# Mutations in a minibinder against a Bacillaceae tail protein

A phenylalanine on a short helical turn marked this site on a Bacillaceae tail protein, beside a sheet lined with aliphatic, aromatic and very small residues. A helical minibinder of 64 residues was designed against it.

Target sequence: MSKTIGEAYNEIINKVIEILNAERVEGGKLEGVKRIIRGDRTKGVIKPPVIWVYQDQITSEEITSRKERKTLPLILVAVYQSNDPEKGHINSTDLVDKALNIVLKDRQLGGFSYIYDIKSGPFEPSSPLFADESGVYGAGATVNILFDIIRD

Starting binder sequence: PKSRIKQAIAEPKFRVIVYQKDPNNEEDIEKVKKAAEYYSKRSGIPYEELMEVAEEVFKEKEEQ

Backbone model:
Amino acid sequence: MSKTIGEAYNEIINKVIEILNAERVEGGKLEGVKRIIRGDRTKGVIKPPVIWVYQDQITSEEITSRKERKTLPLILVAVYQSNDPEKGHINSTDLVDKALNIVLKDRQLGGFSYIYDIKSGPFEPSSPLFADESGVYGAGATVNILFDIIRD
Amino acid sequence: PKSRIKQAIAEPKFRVIVYQKDPNNEEDIEKVKKAAEYYSKRSGIPYEELMEVAEEVFKEKEEQ
């Protein structure tokens, strides 16, 4: 039985959330992060620092008549709050970079046989263009997860 | 059309900014409207969608 797009999609996102959450422990790379949030299911109150995981449109490439390669862009967003603008910009950018590197560390997310590769995409450091007096800073990174769907 | 990553950054920032505001304070409501206008122009997210997000955030604050 081949895996559906919906099954693979949810397994991948849930695993990314799990991997990131595992680093929120004391001494972990994401120590101090309050939540890792799946952006399509998020409600309400979020206390920084937080990381959102958004998904973008899945695209497809036919490899054979029975094999399609999907690209799932995941967008990681780190939001940080600070009274010091320099710290706000630096720390939000550094936080999302740490999240990106955690996901990139294992190109099959701990052994998903249907994952072909994981590649970094666009990176958006914290920018003064979106800065205001709120003390809220954000940065983003894209990780592209390529996975194969086999049709028997 | 604005970059998808810029849109994805703007919404979470806006949610946190709105959470910091008092929906019963007229000055704070004007700040939310100005922030929604600002992030709409920078991200390409429609102003109306950001104001719907703001209403959602305020509703959830009331439930706390």

All structures and outcomes here came from a predictive model, and real binding may differ.

The binder's first helix lay across the sheet, its second met target Phe130, and its third reached the loop around target Lys43. Each mutant of the binder was compared with its parent, the best design up to that point.

## Leucine in place of Ile5

Binder Ile5, in the first helix, touched target Ile75, Phe123, Glu124, Gly140 and Ala141. With leucine there, the mutant matched the parent in silico and was not retained. Leucine exchanged target Ile75 for Pro122, suggesting that the two isomers covered this largely nonpolar patch about equally well.

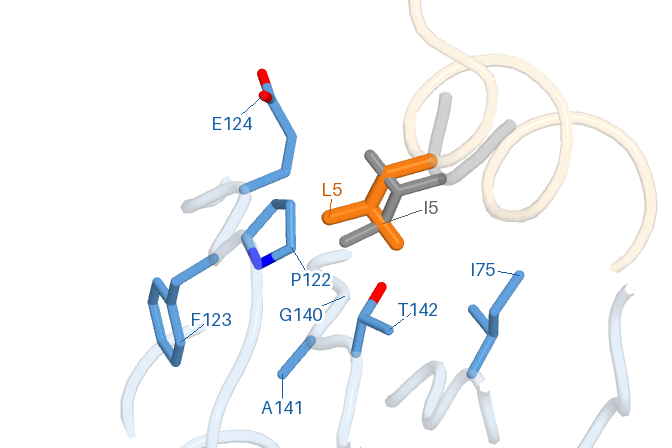
Leucine (orange) in place of Ile5 (gray), with target residues including Ile75, Pro122 and Gly140 in blue. Throughout, dashed lines are the polar contacts of just the one model drawn; the text follows the consensus of the predictions, so the two can differ.

## Proline in place of Glu11 and methionine in place of Ile17

In the first helix, Glu11 grazed target Tyr54, while Ile17 rested on target Ser134 and Val136. The double mutant underperformed in silico and was discarded. Pro11 made no lasting contact, and Met17 kept only Ser134. Proline may have disturbed the helix, or the lost nonpolar packing may have mattered, but the two effects were not separated.

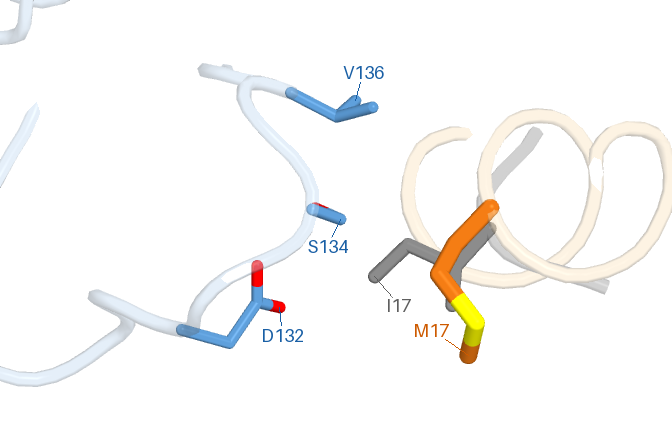
Methionine in place of Ile17, near target Ser134 and Val136.

## Leucine in place of Ile5 and methionine in place of Lys13

Leucine at position 5 was now paired with a mutation of Lys13, which lay against target Val136, Tyr137 and Gly138. This mutant outperformed the parent in silico, and both mutations were carried forward. Met13 kept those contacts and added target Val79 and Phe130, while binder Ala10 also reached Phe130 and binder Tyr38 hydrogen-bonded to the backbone of target Ala131. Since leucine alone had been neutral, methionine probably supplied the gain, perhaps by letting the binder settle differently around Phe130.

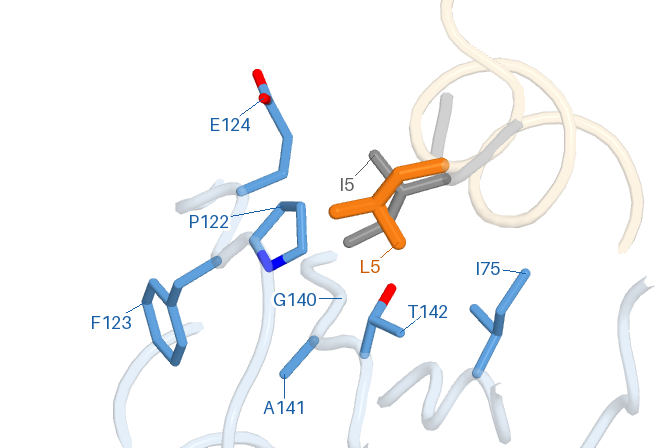
Leucine in place of Ile5, near target Pro122, Phe123 and Glu124.

## Phenylalanine in place of both Leu5 and Tyr38

Leu5 covered target Pro122 to Glu124, Gly140 and Ala141. Tyr38, in the second helix, lay along target Phe130 to Asp132 and hydrogen-bonded to the target backbone at Leu129 and Ala131. In silico the mutant was level with the parent, which was kept. Phe5 added target Ile75, whereas Phe38, lacking a hydroxyl, kept its packing but lost both bonds. Either each mutation was tolerated or their effects cancelled.

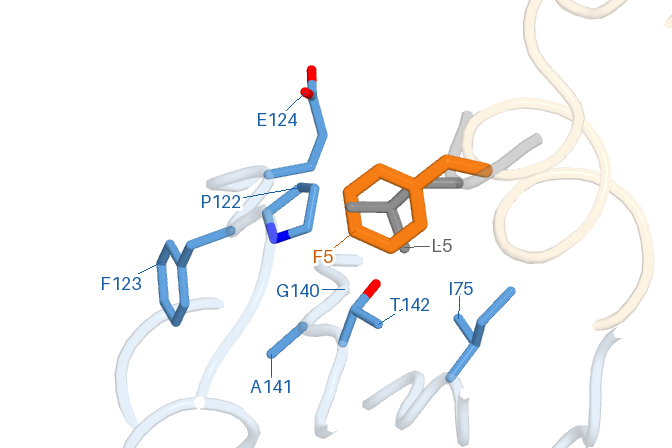
Phenylalanine in place of Leu5, near target Ile75, Pro122 and Ala141.

## Asparagine in place of Leu5 and threonine in place of Met13

Leu5 occupied the patch around target Gly140, and Met13 bridged target Phe130 and the sheet. Replacing both gave a mutant that underperformed by a wide margin in silico and was dropped. Asn5 traded its packing for hydrogen bonds to target Thr142 and the Pro122 backbone. Thr13 reached only target Val136, and binder Arg42 and Ser43 lost contact with Phe130. The new bonds probably could not repay so much lost packing, though neither mutation could be blamed alone.

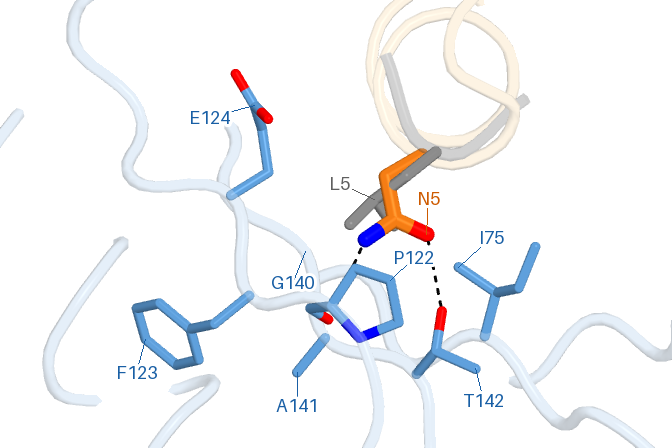
Asparagine in place of Leu5, near target Pro122 and Thr142.

## Serine in place of Pro12

Pro12 sat within the first helix, over target Trp52, Tyr54 and Val77. The serine mutant outperformed the parent in silico and succeeded it. Ser12 still touched Trp52 and Val77 and formed a hydrogen bond to Tyr54, which binder Ala8 now also contacted. Proline lacks the amide hydrogen needed for regular helical bonding, so its removal may have helped independently of the new side-chain bond.

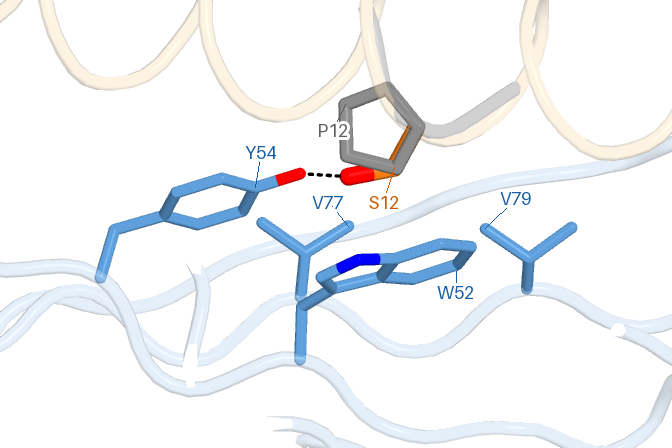
Serine in place of Pro12, near target Trp52, Tyr54 and Val77.

## Asparagine in place of Lys6 and methionine in place of Tyr19

Toward opposite ends of the first helix, Lys6 touched target Glu124 and Tyr19 touched target Val45 and Ile46. The mutations made no clear difference in silico and were not kept. Asn6 only brushed target Glu124 and Phe130, and Met19 held Ile46 alone, suggesting that the lost contacts contributed little.

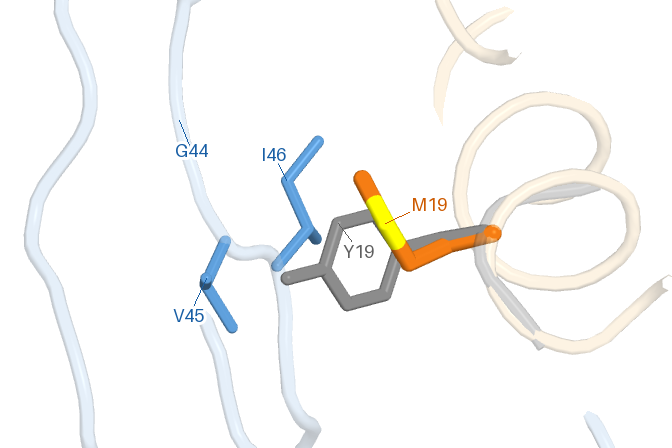
Methionine in place of Tyr19, near target Val45 and Ile46.

## Arginine in place of Lys6 and glutamate in place of Met13

In the parent, Lys6 leaned on target Glu124, and Met13 on target Phe130 and Val136 to Gly138. The mutant performed comparably in silico, so the parent stood. Arg6 formed a salt bridge with Glu124. Glu13 lost Phe130 and Tyr137 but hydrogen-bonded to the Gly138 backbone, and these polar gains may have offset the reduced packing.

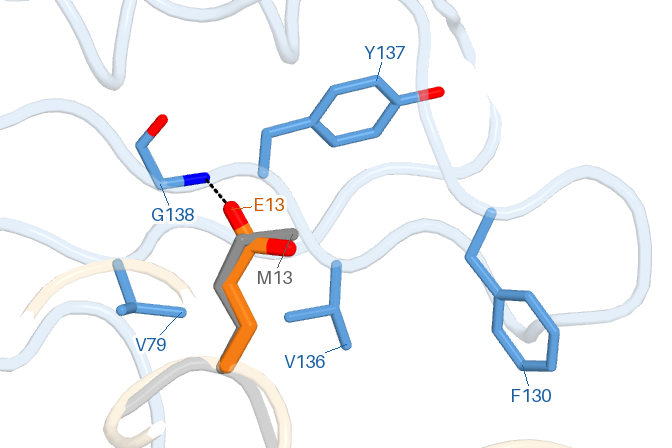
Glutamate in place of Met13, near target Phe130, Val136 and Gly138.

## Leucine in place of Tyr39

Tyr39, in the second helix, pressed against target Phe130 and hydrogen-bonded to its backbone. Leucine proved neutral in silico and was not adopted. It contacted target Leu129 instead, and binder Tyr38 gained contacts as binder Arg42 lost them. This helix apparently had more than one way to meet the target's helical turn.

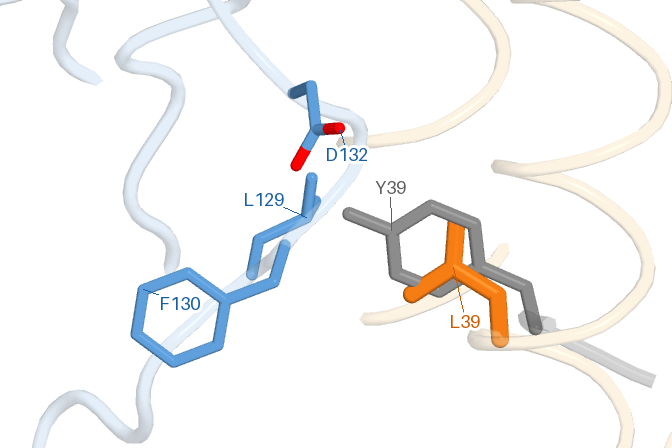
Leucine in place of Tyr39, near target Leu129 and Phe130.

## Leucine in place of Glu60

Glu60, in the third helix, touched target Lys43. The leucine mutant tied with the parent in silico and was set aside. Leu60 added target Gly44 and Ile46, so extra packing at this edge seemed to offer little.

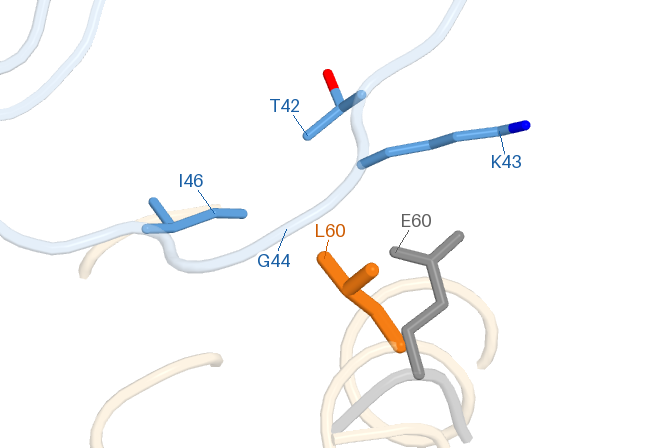
Leucine in place of Glu60, near target Lys43, Gly44 and Ile46.

## Serine in place of Ala35

Ala35, in the second helix, had no consistent contact with the target. Serine left performance in silico essentially unchanged, and alanine stayed. The new side chain only skimmed target Asp132, probably too lightly to matter.

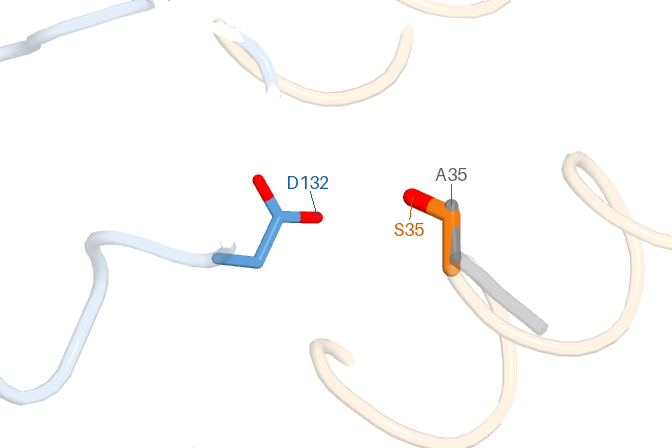
Serine in place of Ala35, near target Asp132.

## Serine in place of Ala10 and aspartate in place of Arg15

On either flank of the first helix, Ala10 touched target Phe130 and Arg15 lay against target Thr42 and Trp52. In silico, this mutant underperformed the parent and was rejected. Ser10 lost Phe130, as did binder Met13, and Asp15 made only glancing contacts. Aspartate was probably too short to cover the tryptophan, and both new residues generally favor helices less than those they replaced. Either mutation could have been responsible.

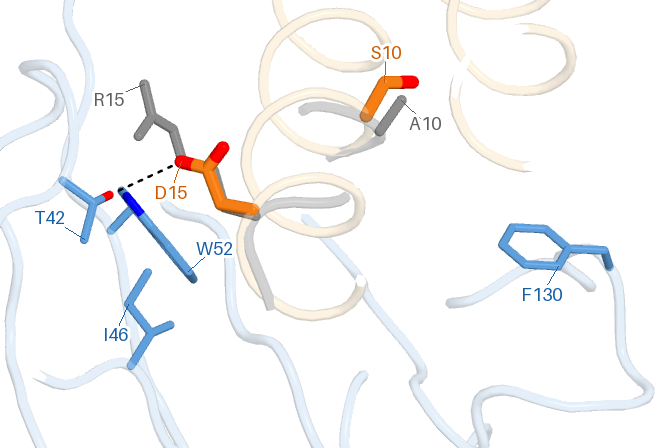
Aspartate in place of Arg15 and serine in place of Ala10, near target Thr42, Trp52 and Phe130.

## Arginine in place of Met13 and aspartate in place of Glu60

Met13 spanned target Phe130 and Val136 to Gly138, while Glu60 met target Lys43. The mutant held even in silico and did not displace the parent. Arg13 kept the strand contacts, exchanged Phe130 for a salt bridge with target Asp132, and hydrogen-bonded to the Val136 backbone. Asp60 added a backbone bond to target Gly44. These gains may have balanced contacts lost by binder Tyr39 and Arg42.

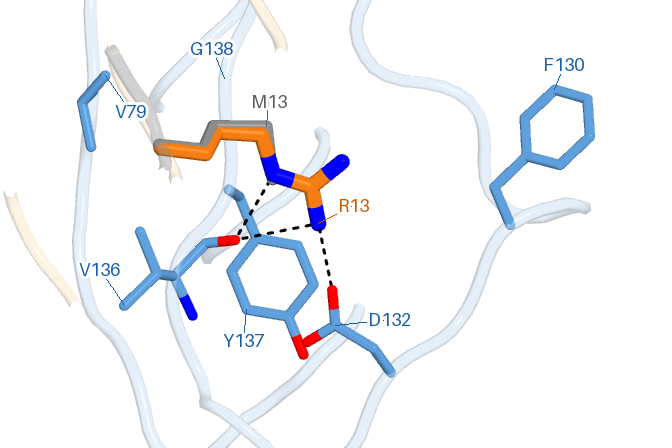
Arginine in place of Met13, near target Phe130, Asp132 and Val136.

## Glutamate in place of Lys6 and valine in place of Ile9

Both original residues touched target Glu124, and Ile9 also covered target Val77 and Gly138 to Gly140. No clear change emerged in silico, and the parent was retained. Glu6 put a like charge near Glu124, while Val9 kept Val77, Gly138 and Ala139. Solvent may have screened the repulsion, and valine apparently preserved enough packing.

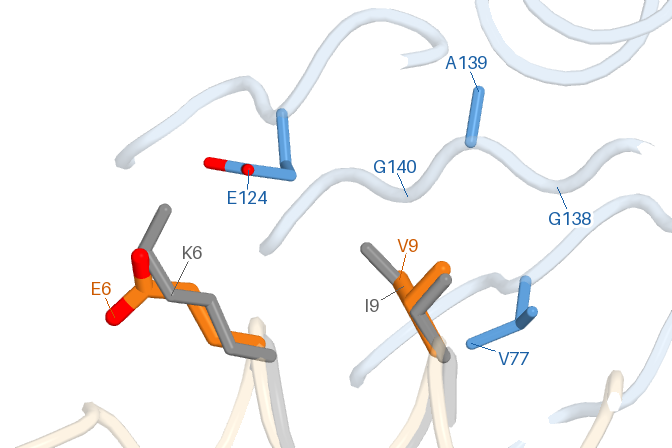
Valine in place of Ile9 and glutamate in place of Lys6, near target Val77, Glu124 and Ala139.

## Leucine in place of Lys6

Lys6, whose only partner was target Glu124, was next replaced on its own. The mutant equalled the parent in silico and was not taken forward. Leu6 touched both Glu124 and target Phe130, further suggesting that positive charge was dispensable here.

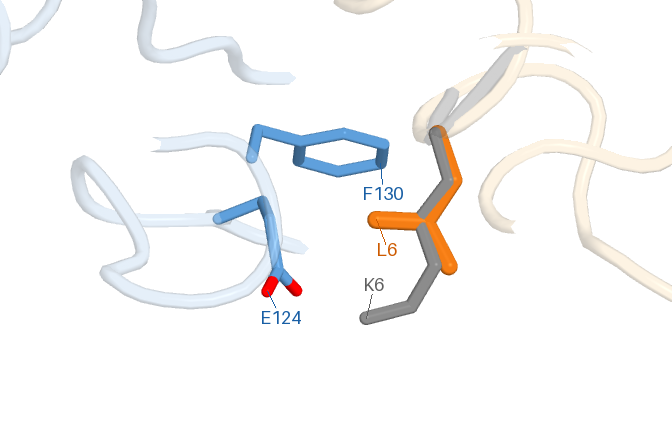
Leucine in place of Lys6, near target Glu124 and Phe130.

## Proline in place of Glu60

Glu60 lay against target Lys43 near the binder's C terminus. With proline there, the design fared about as well in silico, and glutamate was kept. Pro60 had no stable target contact, and binder Gln64 lost its hydrogen bond to target Gly44, implying that this end added little to predicted binding.

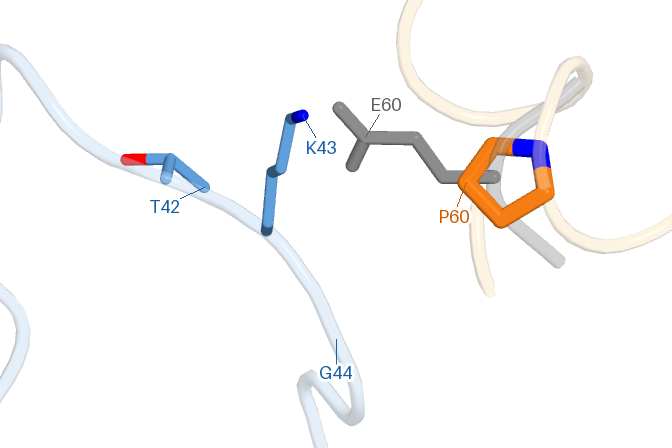
Proline in place of Glu60, near target Lys43 and Gly44.

## Tyrosine in place of Ser12

Ser12 touched target Trp52 and Val77 and hydrogen-bonded to target Tyr54. Tyrosine was on a par with serine in silico, so the parent remained. Tyr12 lay against all three without that bond. Because such different side chains served equally, the earlier gain at this position probably came from removing proline.

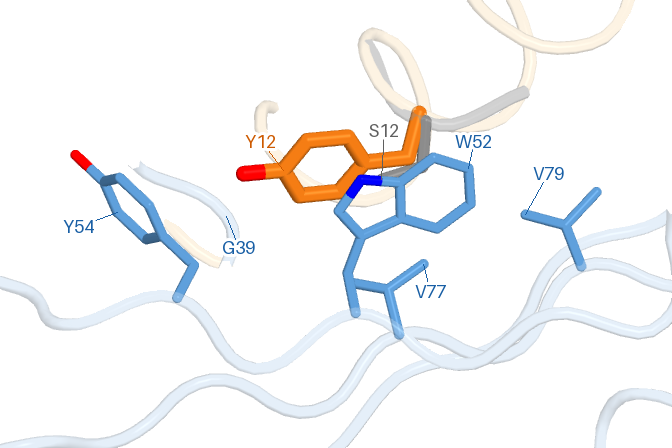
Tyrosine in place of Ser12, near target Trp52, Tyr54 and Val77.

## The design with Leu5, Ser12 and Met13

The best design carried leucine in place of Ile5, serine in place of Pro12 and methionine in place of Lys13. It far outperformed the starting binder in silico, and its interface was predicted with confidence.

Final binder sequence: PKSRLKQAIAESMFRVIVYQKDPNNEEDIEKVKKAAEYYSKRSGIPYEELMEVAEEVFKEKEEQ

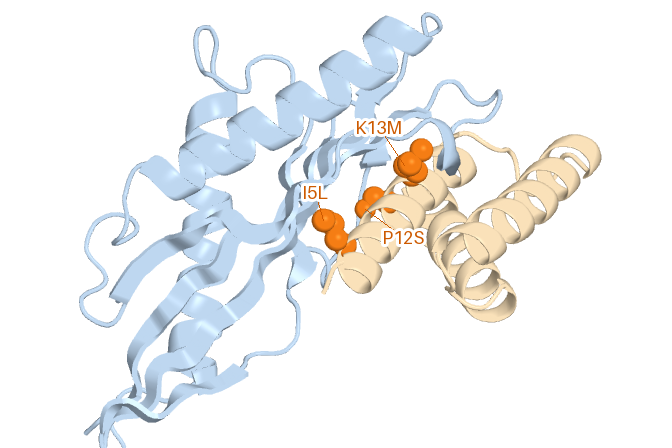
The final complex, with the target in pale blue, the binder in pale orange and the mutated side chains as orange spheres.

The predictions favored a proline-free first helix laid across the target's sheet. Nonpolar side chains suited binder positions 5 and 9, over the small target residues Gly138 to Ala141, with some latitude in size. Position 12, facing target Trp52 and Tyr54, accepted serine or tyrosine. At position 13 methionine was preferred to lysine, yet glutamate and arginine held up in double mutants, suggesting a need for reach combined with either broad packing or hydrogen bonds.

Binder Ala10, Arg15, Val16 and Ile17 extended the modelled interface, while Tyr38, Tyr39 and Arg42 gathered around target Phe130, although neither tyrosine appeared essential. Binder positions 6 and 60 were permissive. The predictions disfavored three pairs of mutations: short polar residues at 5 and 13 most strongly, followed by proline at 11 with methionine at 17, and serine at 10 with aspartate at 15. Each pair reduced packing and introduced residues less suited to a helix.